Target, a HepT-like domain-containing protein from Carboxydothermus: MTPRDIMIISARIKEELKNIKKLEDELIEKGYYSGQKNLKKILSGDSFIIRAVASILHDIYVCIENIFKIIAREFDGKVPASENWHKELLLQMALDIDGVRKRVISRELWEKLEELRGFRHVFRNVYGFNLNEEKILALLIKLPDTLRLFFAEIEEFIEFLQKSVADRE
Starting binder, a minibinder of 82 residues: SLEKEYRASLNPKQKKIFDKVLKASKKIEKAYDKKGKKLLKKLKKSGKYSDDEIERIMRKFRMKGFVLEFRVMLRGMKLMEQ

Modelled complex:
Amino acid sequence: MTPRDIMIISARIKEELKNIKKLEDELIEKGYYSGQKNLKKILSGDSFIIRAVASILHDIYVCIENIFKIIAREFDGKVPASENWHKELLLQMALDIDGVRKRVISRELWEKLEELRGFRHVFRNVYGFNLNEEKILALLIKLPDTLRLFFAEIEEFIEFLQKSVADRE
Amino acid sequence: SLEKEYRASLNPKQKKIFDKVLKASKKIEKAYDKKGKKLLKKLKKSGKYSDDEIERIMRKFRMKGFVLEFRVMLRGMKLMEQ
Repeated sequence: MTPRDIMIISARIKEELKNIKKLEDELIEKGYYSGQKNLKKILSGDSFIIRAVASILHDIYVCIENIFKIIAREFDGKVPASENWHKELLLQMALDIDGVRKRVISRELWEKLEELRGFRHVFRNVYGFNLNEEKILALLIKLPDTLRLFFAEIEEFIEFLQKSVADRE
Repeated sequence: SLEKEYRASLNPKQKKIFDKVLKASKKIEKAYDKKGKKLLKKLKKSGKYSDDEIERIMRKFRMKGFVLEFRVMLRGMKLMEQ
């Protein structure tokens, strides 16, 4: 793997990080990065706002998944393709792969991202009036910490990647 | 495929910068390959070094080329952000 390949992979991952930040900034601008009490007021009974927030949460996870697909394809040589591929991909990022790479994400981050991954299927059922609002609220409350950890761990992986390739030469 | 896919996502100004830095990076690679072959022959002919010592010296030499290519690519990426 050349310095050119490593830099291009890093650039593509950074573009997805910018997309996630853009989505996060939209939530901040609308006041959705606020305390639980305020969020309950904002979300309560407004299906339009609930759908908008759900779409942003879904898009954030799509960007995260795109980063993981890049890593799986370019380093692991295998992107999961089974019926359960999105669960397998997330788990793959939490595993060390001997002779290839260290884990991309910690166990802690993996657990937080499992909640967002599970939400992907609920999003397609936009007419649910009950559990979906409470789940969206719970995800929003946790999202700042989840994304802070995600940005830190992906940046650490990029730095490790660049150092590891240089040392192997 | 990776270079091709990434290049396809760039605007025309970015493509010009990207093509220039790729060319510069590949030129550095060729120069270090040529100098590396010369260095390897010199080390073997000297008779002063074990195979392990030669391998360590050659790794260090190739690392210098890698670092220069990395720096060129990094500068190009920063220019494309403007």

The binder uses three helices to cover a patch formed mostly by helical segments of the target. One part of this patch runs from the target's Pro3 to Lys18 and mixes greasy side chains (Ile6, Met7, Ile8, Ile9, Ala11) with positively charged ones (Arg4, Arg12). Arg73 and Glu74 lie at one edge, and Gln162, Val165, Ala166 and Asp167 form another part. In the starting design, the binder's helix 1 brings Leu2, Glu3, Glu5 and Tyr6; helix 2 brings Phe18, Leu22, Ser25, Lys26 and Glu29; helix 3 brings Met63, Phe66, Glu69, Phe70, Met73, Leu74 and Met77. Arg4 of the target is a focal point, forming salt bridges with the binder's Glu3, Glu29 and Glu69 and a hydrogen bond with its Ser25.

None of these effects has been tested at the bench; structures and outcomes alike are computed, not measured. Each candidate below is compared with the template, meaning the best design so far.

The first candidate carries one replacement on helix 3, arginine 62 to tyrosine. All told, the tyrosine 62 variant is predicted to bind the target about as well as the template does. Arg62 only grazes the target's Glu169, and Tyr62 finds no lasting partner at all, although the neighboring Phe66 now reaches the target's Thr2. Little is lost, presumably because little was there. The template stays as it is.

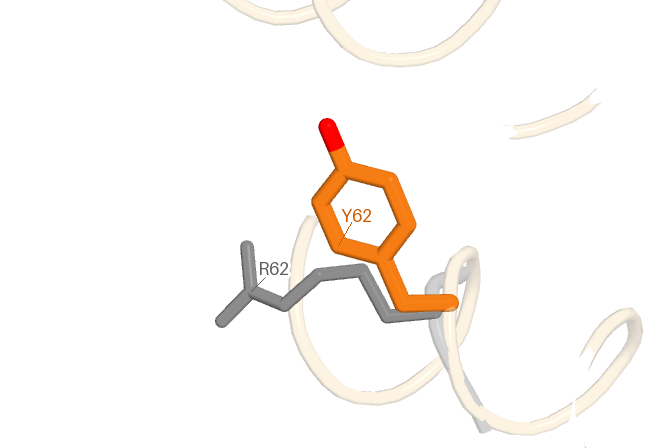
Arginine 62 to tyrosine, with the old side chain in gray and the new one in orange; no target residue (these are blue throughout) is close enough to be drawn. Each close-up shows one of several predicted models, with close polar atoms joined by dashes; the text follows the consensus of the predictions, so the two can differ.

The second candidate changes helix 2, serine 25 to aspartate. Model output for this replacement: severely impaired binding to the target. In the template, Ser25 lies against the target's Arg4 and hydrogen-bonds to it. The model cannot place Asp25 reliably, so its contacts cannot be read. A negative charge near an arginine might look promising, and nothing in the contacts explains why it fails here. The template keeps Ser25.

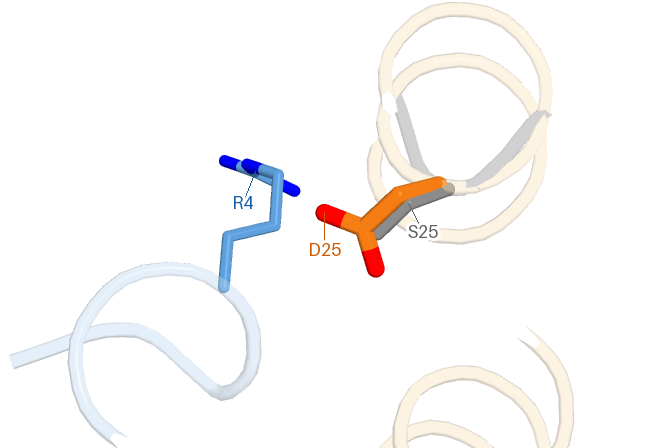
Serine 25 to aspartate, laid onto the earlier design's pose, with the target's Arg4.

Next comes phenylalanine 66 to leucine, on helix 3. With Leu66 installed, the candidate is expected to prove an inferior binder. Phe66 rests against the target's Pro3, Val165 and Ala166, a greasy surface that leucine, also greasy, might be thought to suit. The pose of Leu66 is uncertain, however, and the contacts leave the loss unexplained. Phe66 remains in the template.

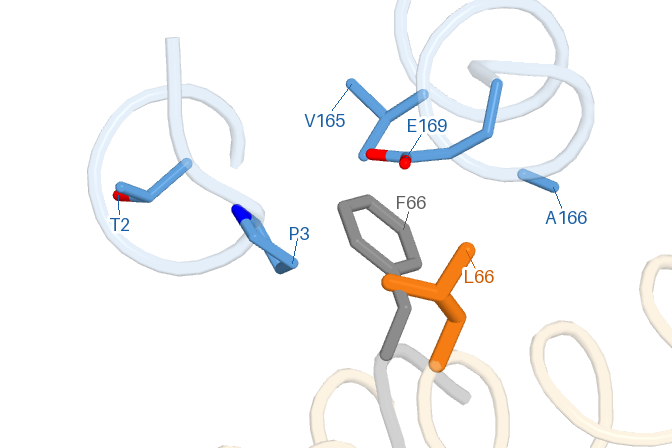
Phenylalanine 66 to leucine, with the target's Thr2, Pro3, Val165, Ala166 and Glu169.

The fourth candidate combines glutamate 3 to aspartate on helix 1 with glutamate 69 to glutamine on helix 3. Predicted affinity class for the pair: severely compromised. Both glutamates form salt bridges with the target's Arg4; Glu3 also touches Ile8, though it sits near the like-charged Asp5, and Glu69 also touches Pro3. Neither new side chain is placed with confidence. Glutamine has no charge to offer Arg4, which may contribute, but the two replacements cannot be separated. The template is unchanged.

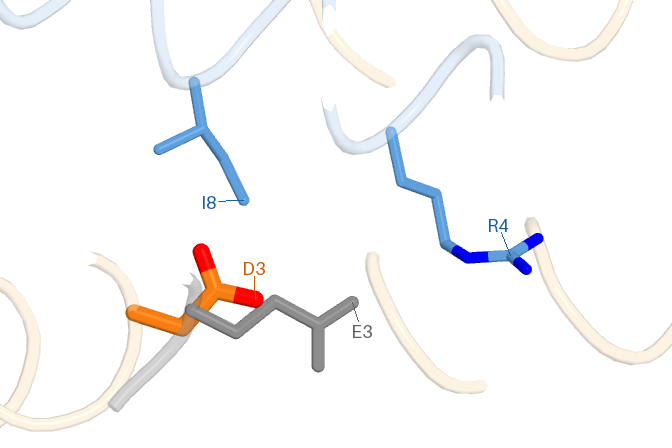
Glutamate 3 to aspartate, laid onto the earlier design's pose, with the target's Arg4 and Ile8.

The fifth candidate alters the start of helix 1, leucine 2 to histidine and glutamate 3 to tyrosine. With both applied, binding to the target is presumably much reduced. Leu2 nestles among the target's Asp5, Ile8, Ile9 and Glu74, while Glu3 has the contacts just described. Neither replacement has a dependable pose. Histidine is more polar than leucine and tyrosine lacks glutamate's charge, so either change could plausibly hurt; the pair does not say which does. The template again stands.

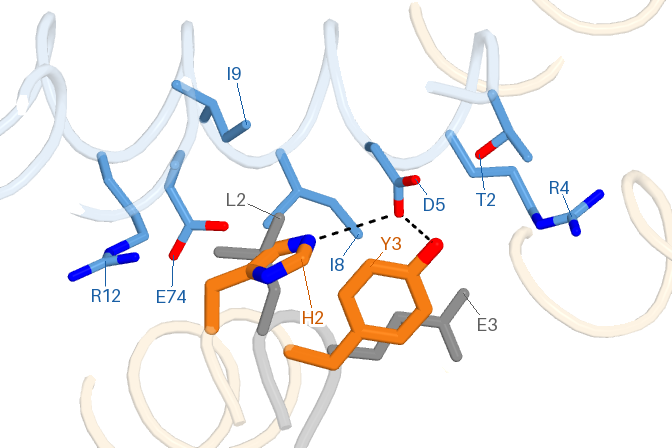
Leucine 2 to histidine and glutamate 3 to tyrosine, with the target's Thr2, Arg4, Asp5, Ile8, Ile9, Arg12 and Glu74.

On helix 2, the sixth candidate takes lysine 26 to arginine. Predicted affinity for this variant stays about the same. Lys26 lies along the target's Arg4, and Arg26 does likewise, with its positive charge close to that of Arg4. Since lysine and arginine carry the same charge, the replacement probably changes little. Lys26 is kept.

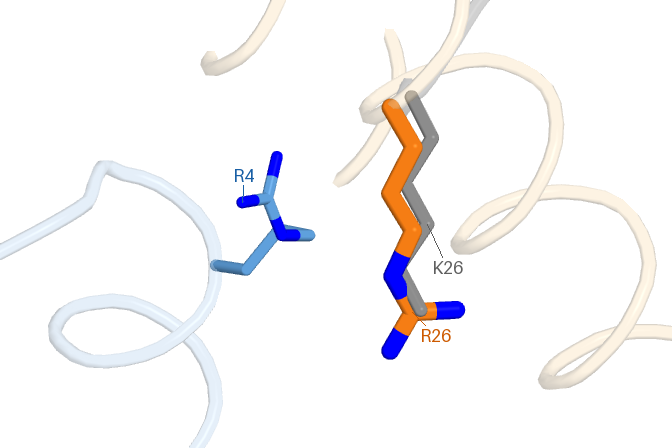
Lysine 26 to arginine, with the target's Arg4.

The seventh candidate replaces methionine 73 with leucine, on helix 3. All told, the leucine 73 variant is predicted to bind the target more strongly. Met73 touches the target's Arg4 and Met7; Leu73 keeps both and adds Pro3, while the binder's Met77 gives up its contact with Ile8. The extra greasy contact with Pro3 may account for the gain. Leu73 enters the template.

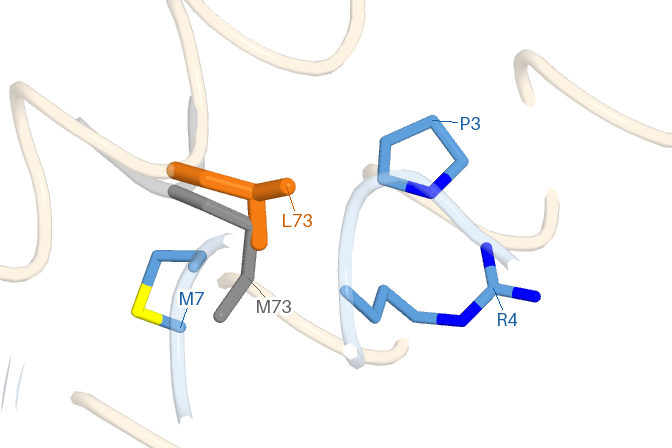
Methionine 73 to leucine, with the target's Pro3, Arg4 and Met7.

Two helix 3 replacements follow together, phenylalanine 66 to valine and leucine 74 to asparagine. Model output for the pair: improved predicted binding to the target. In the current template, Phe66 meets only the target's Pro3, and Leu74 has no lasting contact. Val66 instead settles against Val165 and Ala166, and Asn74 just brushes Met7. Valine's greasy side chain suits its new neighbors, but the gain belongs to the pair. Both replacements are carried forward.

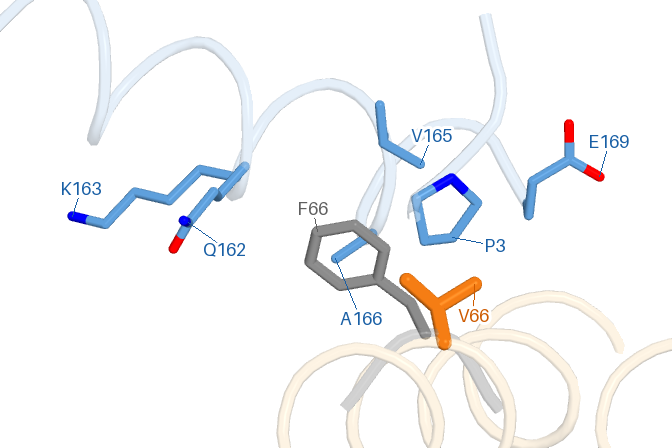
Phenylalanine 66 to valine, with the target's Pro3, Gln162, Lys163, Val165, Ala166 and Glu169.

The ninth candidate changes methionine 63 to lysine, near the start of helix 3. With Lys63 installed, the design is expected to prove a superior binder. Met63 lies against the target's Ala166. Lys63 retains that contact and forms a salt bridge with Asp167, and the binder's Phe70 also gains Val165. The pairing of opposite charges is a likely reason for the improvement. Lys63 joins the template.

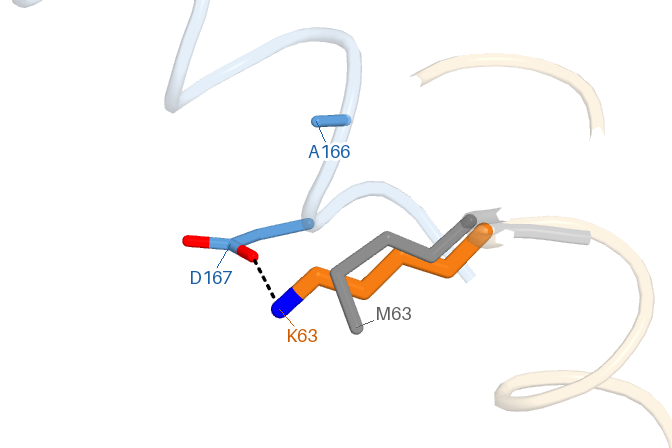
Methionine 63 to lysine, with the target's Ala166 and Asp167.

The tenth candidate pairs valine 67 to leucine with methionine 77 to alanine, both on helix 3. Predicted affinity class: improved. Val67 scarcely meets the target's Ala166, whereas the larger Leu67 rests firmly on it. Met77 touches Ala11; the much smaller Ala77 touches Met7 instead. Leucine's added greasy bulk may help, though the pair does not isolate it. The template takes both.

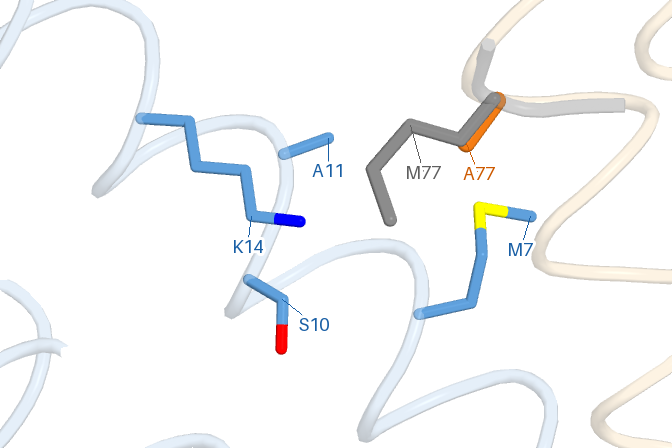
Methionine 77 to alanine, with the target's Met7, Ser10, Ala11 and Lys14.

The eleventh candidate revisits two of these positions, asparagine 74 to aspartate and alanine 77 to methionine. With both applied, binding to the target is presumably maintained. Asn74 now hydrogen-bonds to the target's Gln162; Asp74 loses that bond and only skims Met7. Met77 touches Met7, as Ala77 does, but the binder's Phe18 loses its own contact with Met7. Either these losses matter little or the two replacements offset each other. The template keeps Asn74 and Ala77.

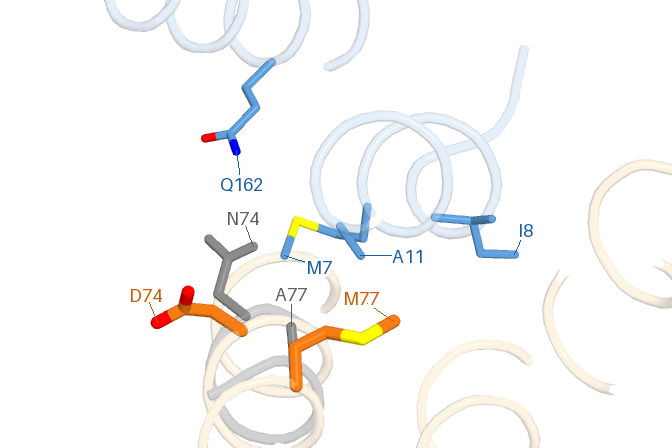
Alanine 77 to methionine and asparagine 74 to aspartate, with the target's Met7, Ile8, Ala11 and Gln162.

The twelfth candidate takes lysine 35 to arginine, on helix 2. Predicted affinity for this variant stays about the same. Neither side chain has a lasting contact with the target, and the positive charge is preserved, which fits the neutral result. The salt bridge between the binder's Glu5 and the target's Arg73 disappears from the model without a clear predicted cost. Lys35 stays.

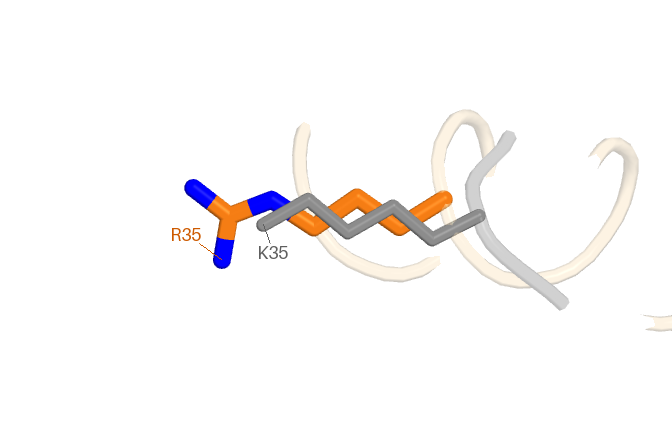
Lysine 35 to arginine; no target residue is close enough to be drawn.

On helix 3, the thirteenth candidate joins glutamate 69 to glutamine with leucine 73 to proline. All told, this variant is predicted to bind the target far more weakly. Gln69 still touches the target's Pro3 but exchanges the salt bridge with Arg4 for a hydrogen bond. Pro73 keeps only Met7, losing Pro3 and Arg4. Several contacts shift elsewhere, among them the loss of Leu2 against Glu74. Proline fits poorly within a helix, a plausible contributor, but the two effects remain entangled. The template is retained.

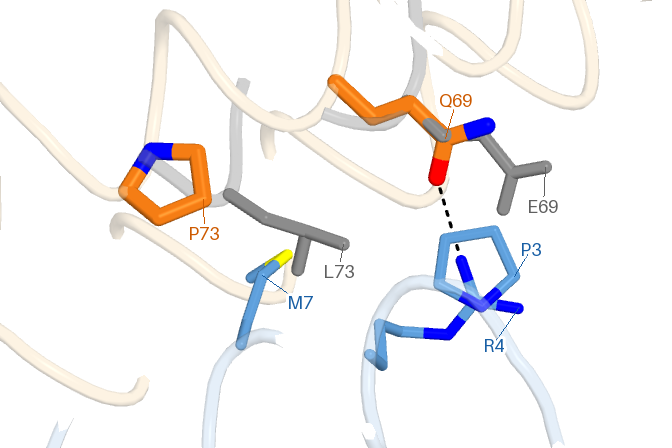
Glutamate 69 to glutamine and leucine 73 to proline, with the target's Pro3, Arg4 and Met7.

The fourteenth candidate introduces two acids, phenylalanine 18 to aspartate on helix 2 and phenylalanine 70 to aspartate on helix 3. Model output for the pair: severely impaired predicted binding to the target. Phe18 lies against the target's Met7 and Ile8, and Phe70 against Pro3, Ile6, Gln162 and Val165. Neither aspartate can be placed reliably. Charged side chains are poor substitutes for aromatic ones on such greasy surfaces, which probably explains much of the loss. Both phenylalanines stay.

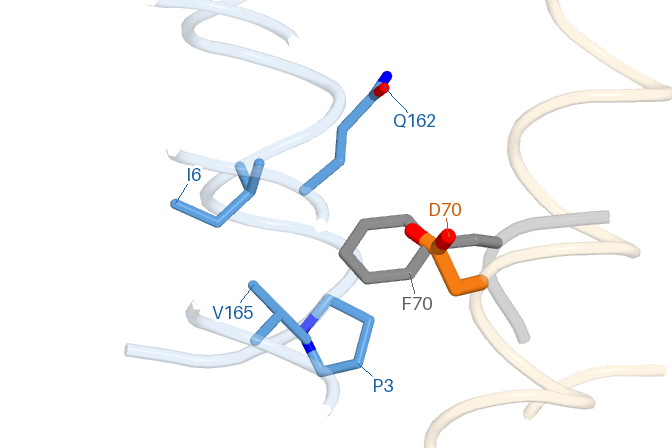
Phenylalanine 70 to aspartate, with the target's Pro3, Ile6, Gln162 and Val165.

The last candidate combines leucine 67 to methionine with phenylalanine 70 to histidine, on helix 3. With both installed, it is expected to prove an inferior binder. Met67 holds the same contact with the target's Ala166. His70 keeps Pro3, Ile6 and Gln162, and its side chain hydrogen-bonds to the backbone of Gln162, but it loses Val165. Histidine's greater polarity may suit this greasy pocket less well, though the pairing leaves some doubt. The template is unchanged.

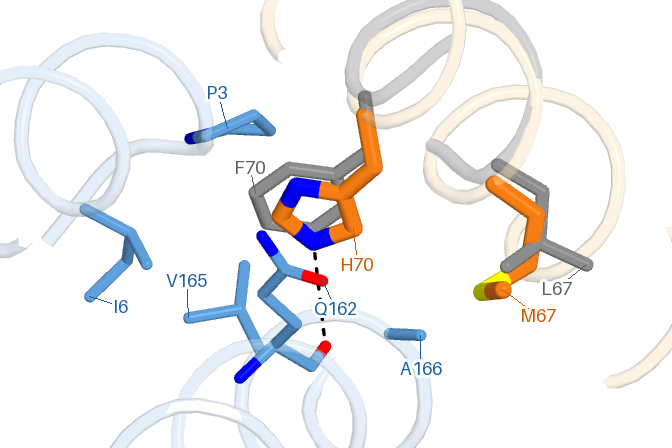
Phenylalanine 70 to histidine and leucine 67 to methionine, with the target's Pro3, Ile6, Gln162, Val165 and Ala166.

The best design is therefore the template that emerged from the tenth candidate. It differs from the start by Lys63, Val66, Leu67, Leu73, Asn74 and Ala77, and is predicted to bind far more strongly.

Final binder: SLEKEYRASLNPKQKKIFDKVLKASKKIEKAYDKKGKKLLKKLKKSGKYSDDEIERIMRKFRKKGVLLEFRVLNRGAKLMEQ

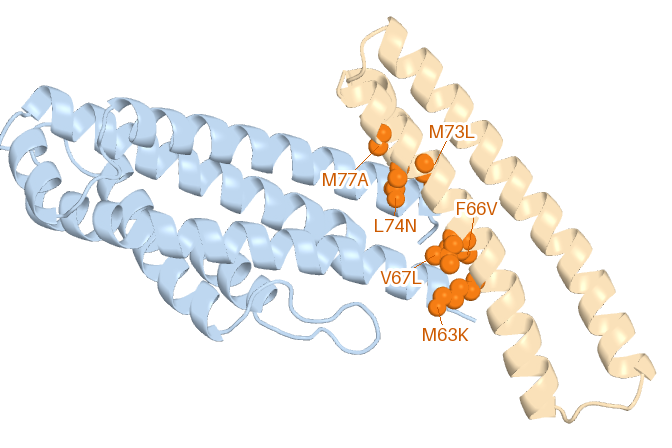
The whole final complex, target in pale blue and binder in pale orange, with the side chains that differ from the start shown as orange spheres.

For this target, the predictions favor a binder that matches greasy with greasy and places charge only where a partner waits. Position 73 favors leucine over methionine, against Pro3, Arg4 and Met7. Position 63 favors lysine, which can reach Asp167. Position 70 appears to need a large aromatic side chain: aspartate and histidine both accompany losses, though each arrives with a second replacement. Phe18 and Leu2 probably also call for greasy side chains, on similarly shared evidence.

Around Arg4, the predictions favor keeping Ser25, since aspartate there is costly on its own, and keeping Glu69, since glutamine appears in two much weaker pairs. Glu29 holds its salt bridge with Arg4 throughout but is never varied. At position 66 size alone is no guide: leucine loses to phenylalanine, yet valine arrives with a gain, alongside Asn74 and on a changed template. Leu67 likewise comes with a gain it shares, with Ala77. Positions 26, 35 and 62 tolerate the replacements tried, so they offer little leverage. Above all, the predictions warn against acids on the greasy surface and proline within helix 3, while leaving open how much each contributes to its pair.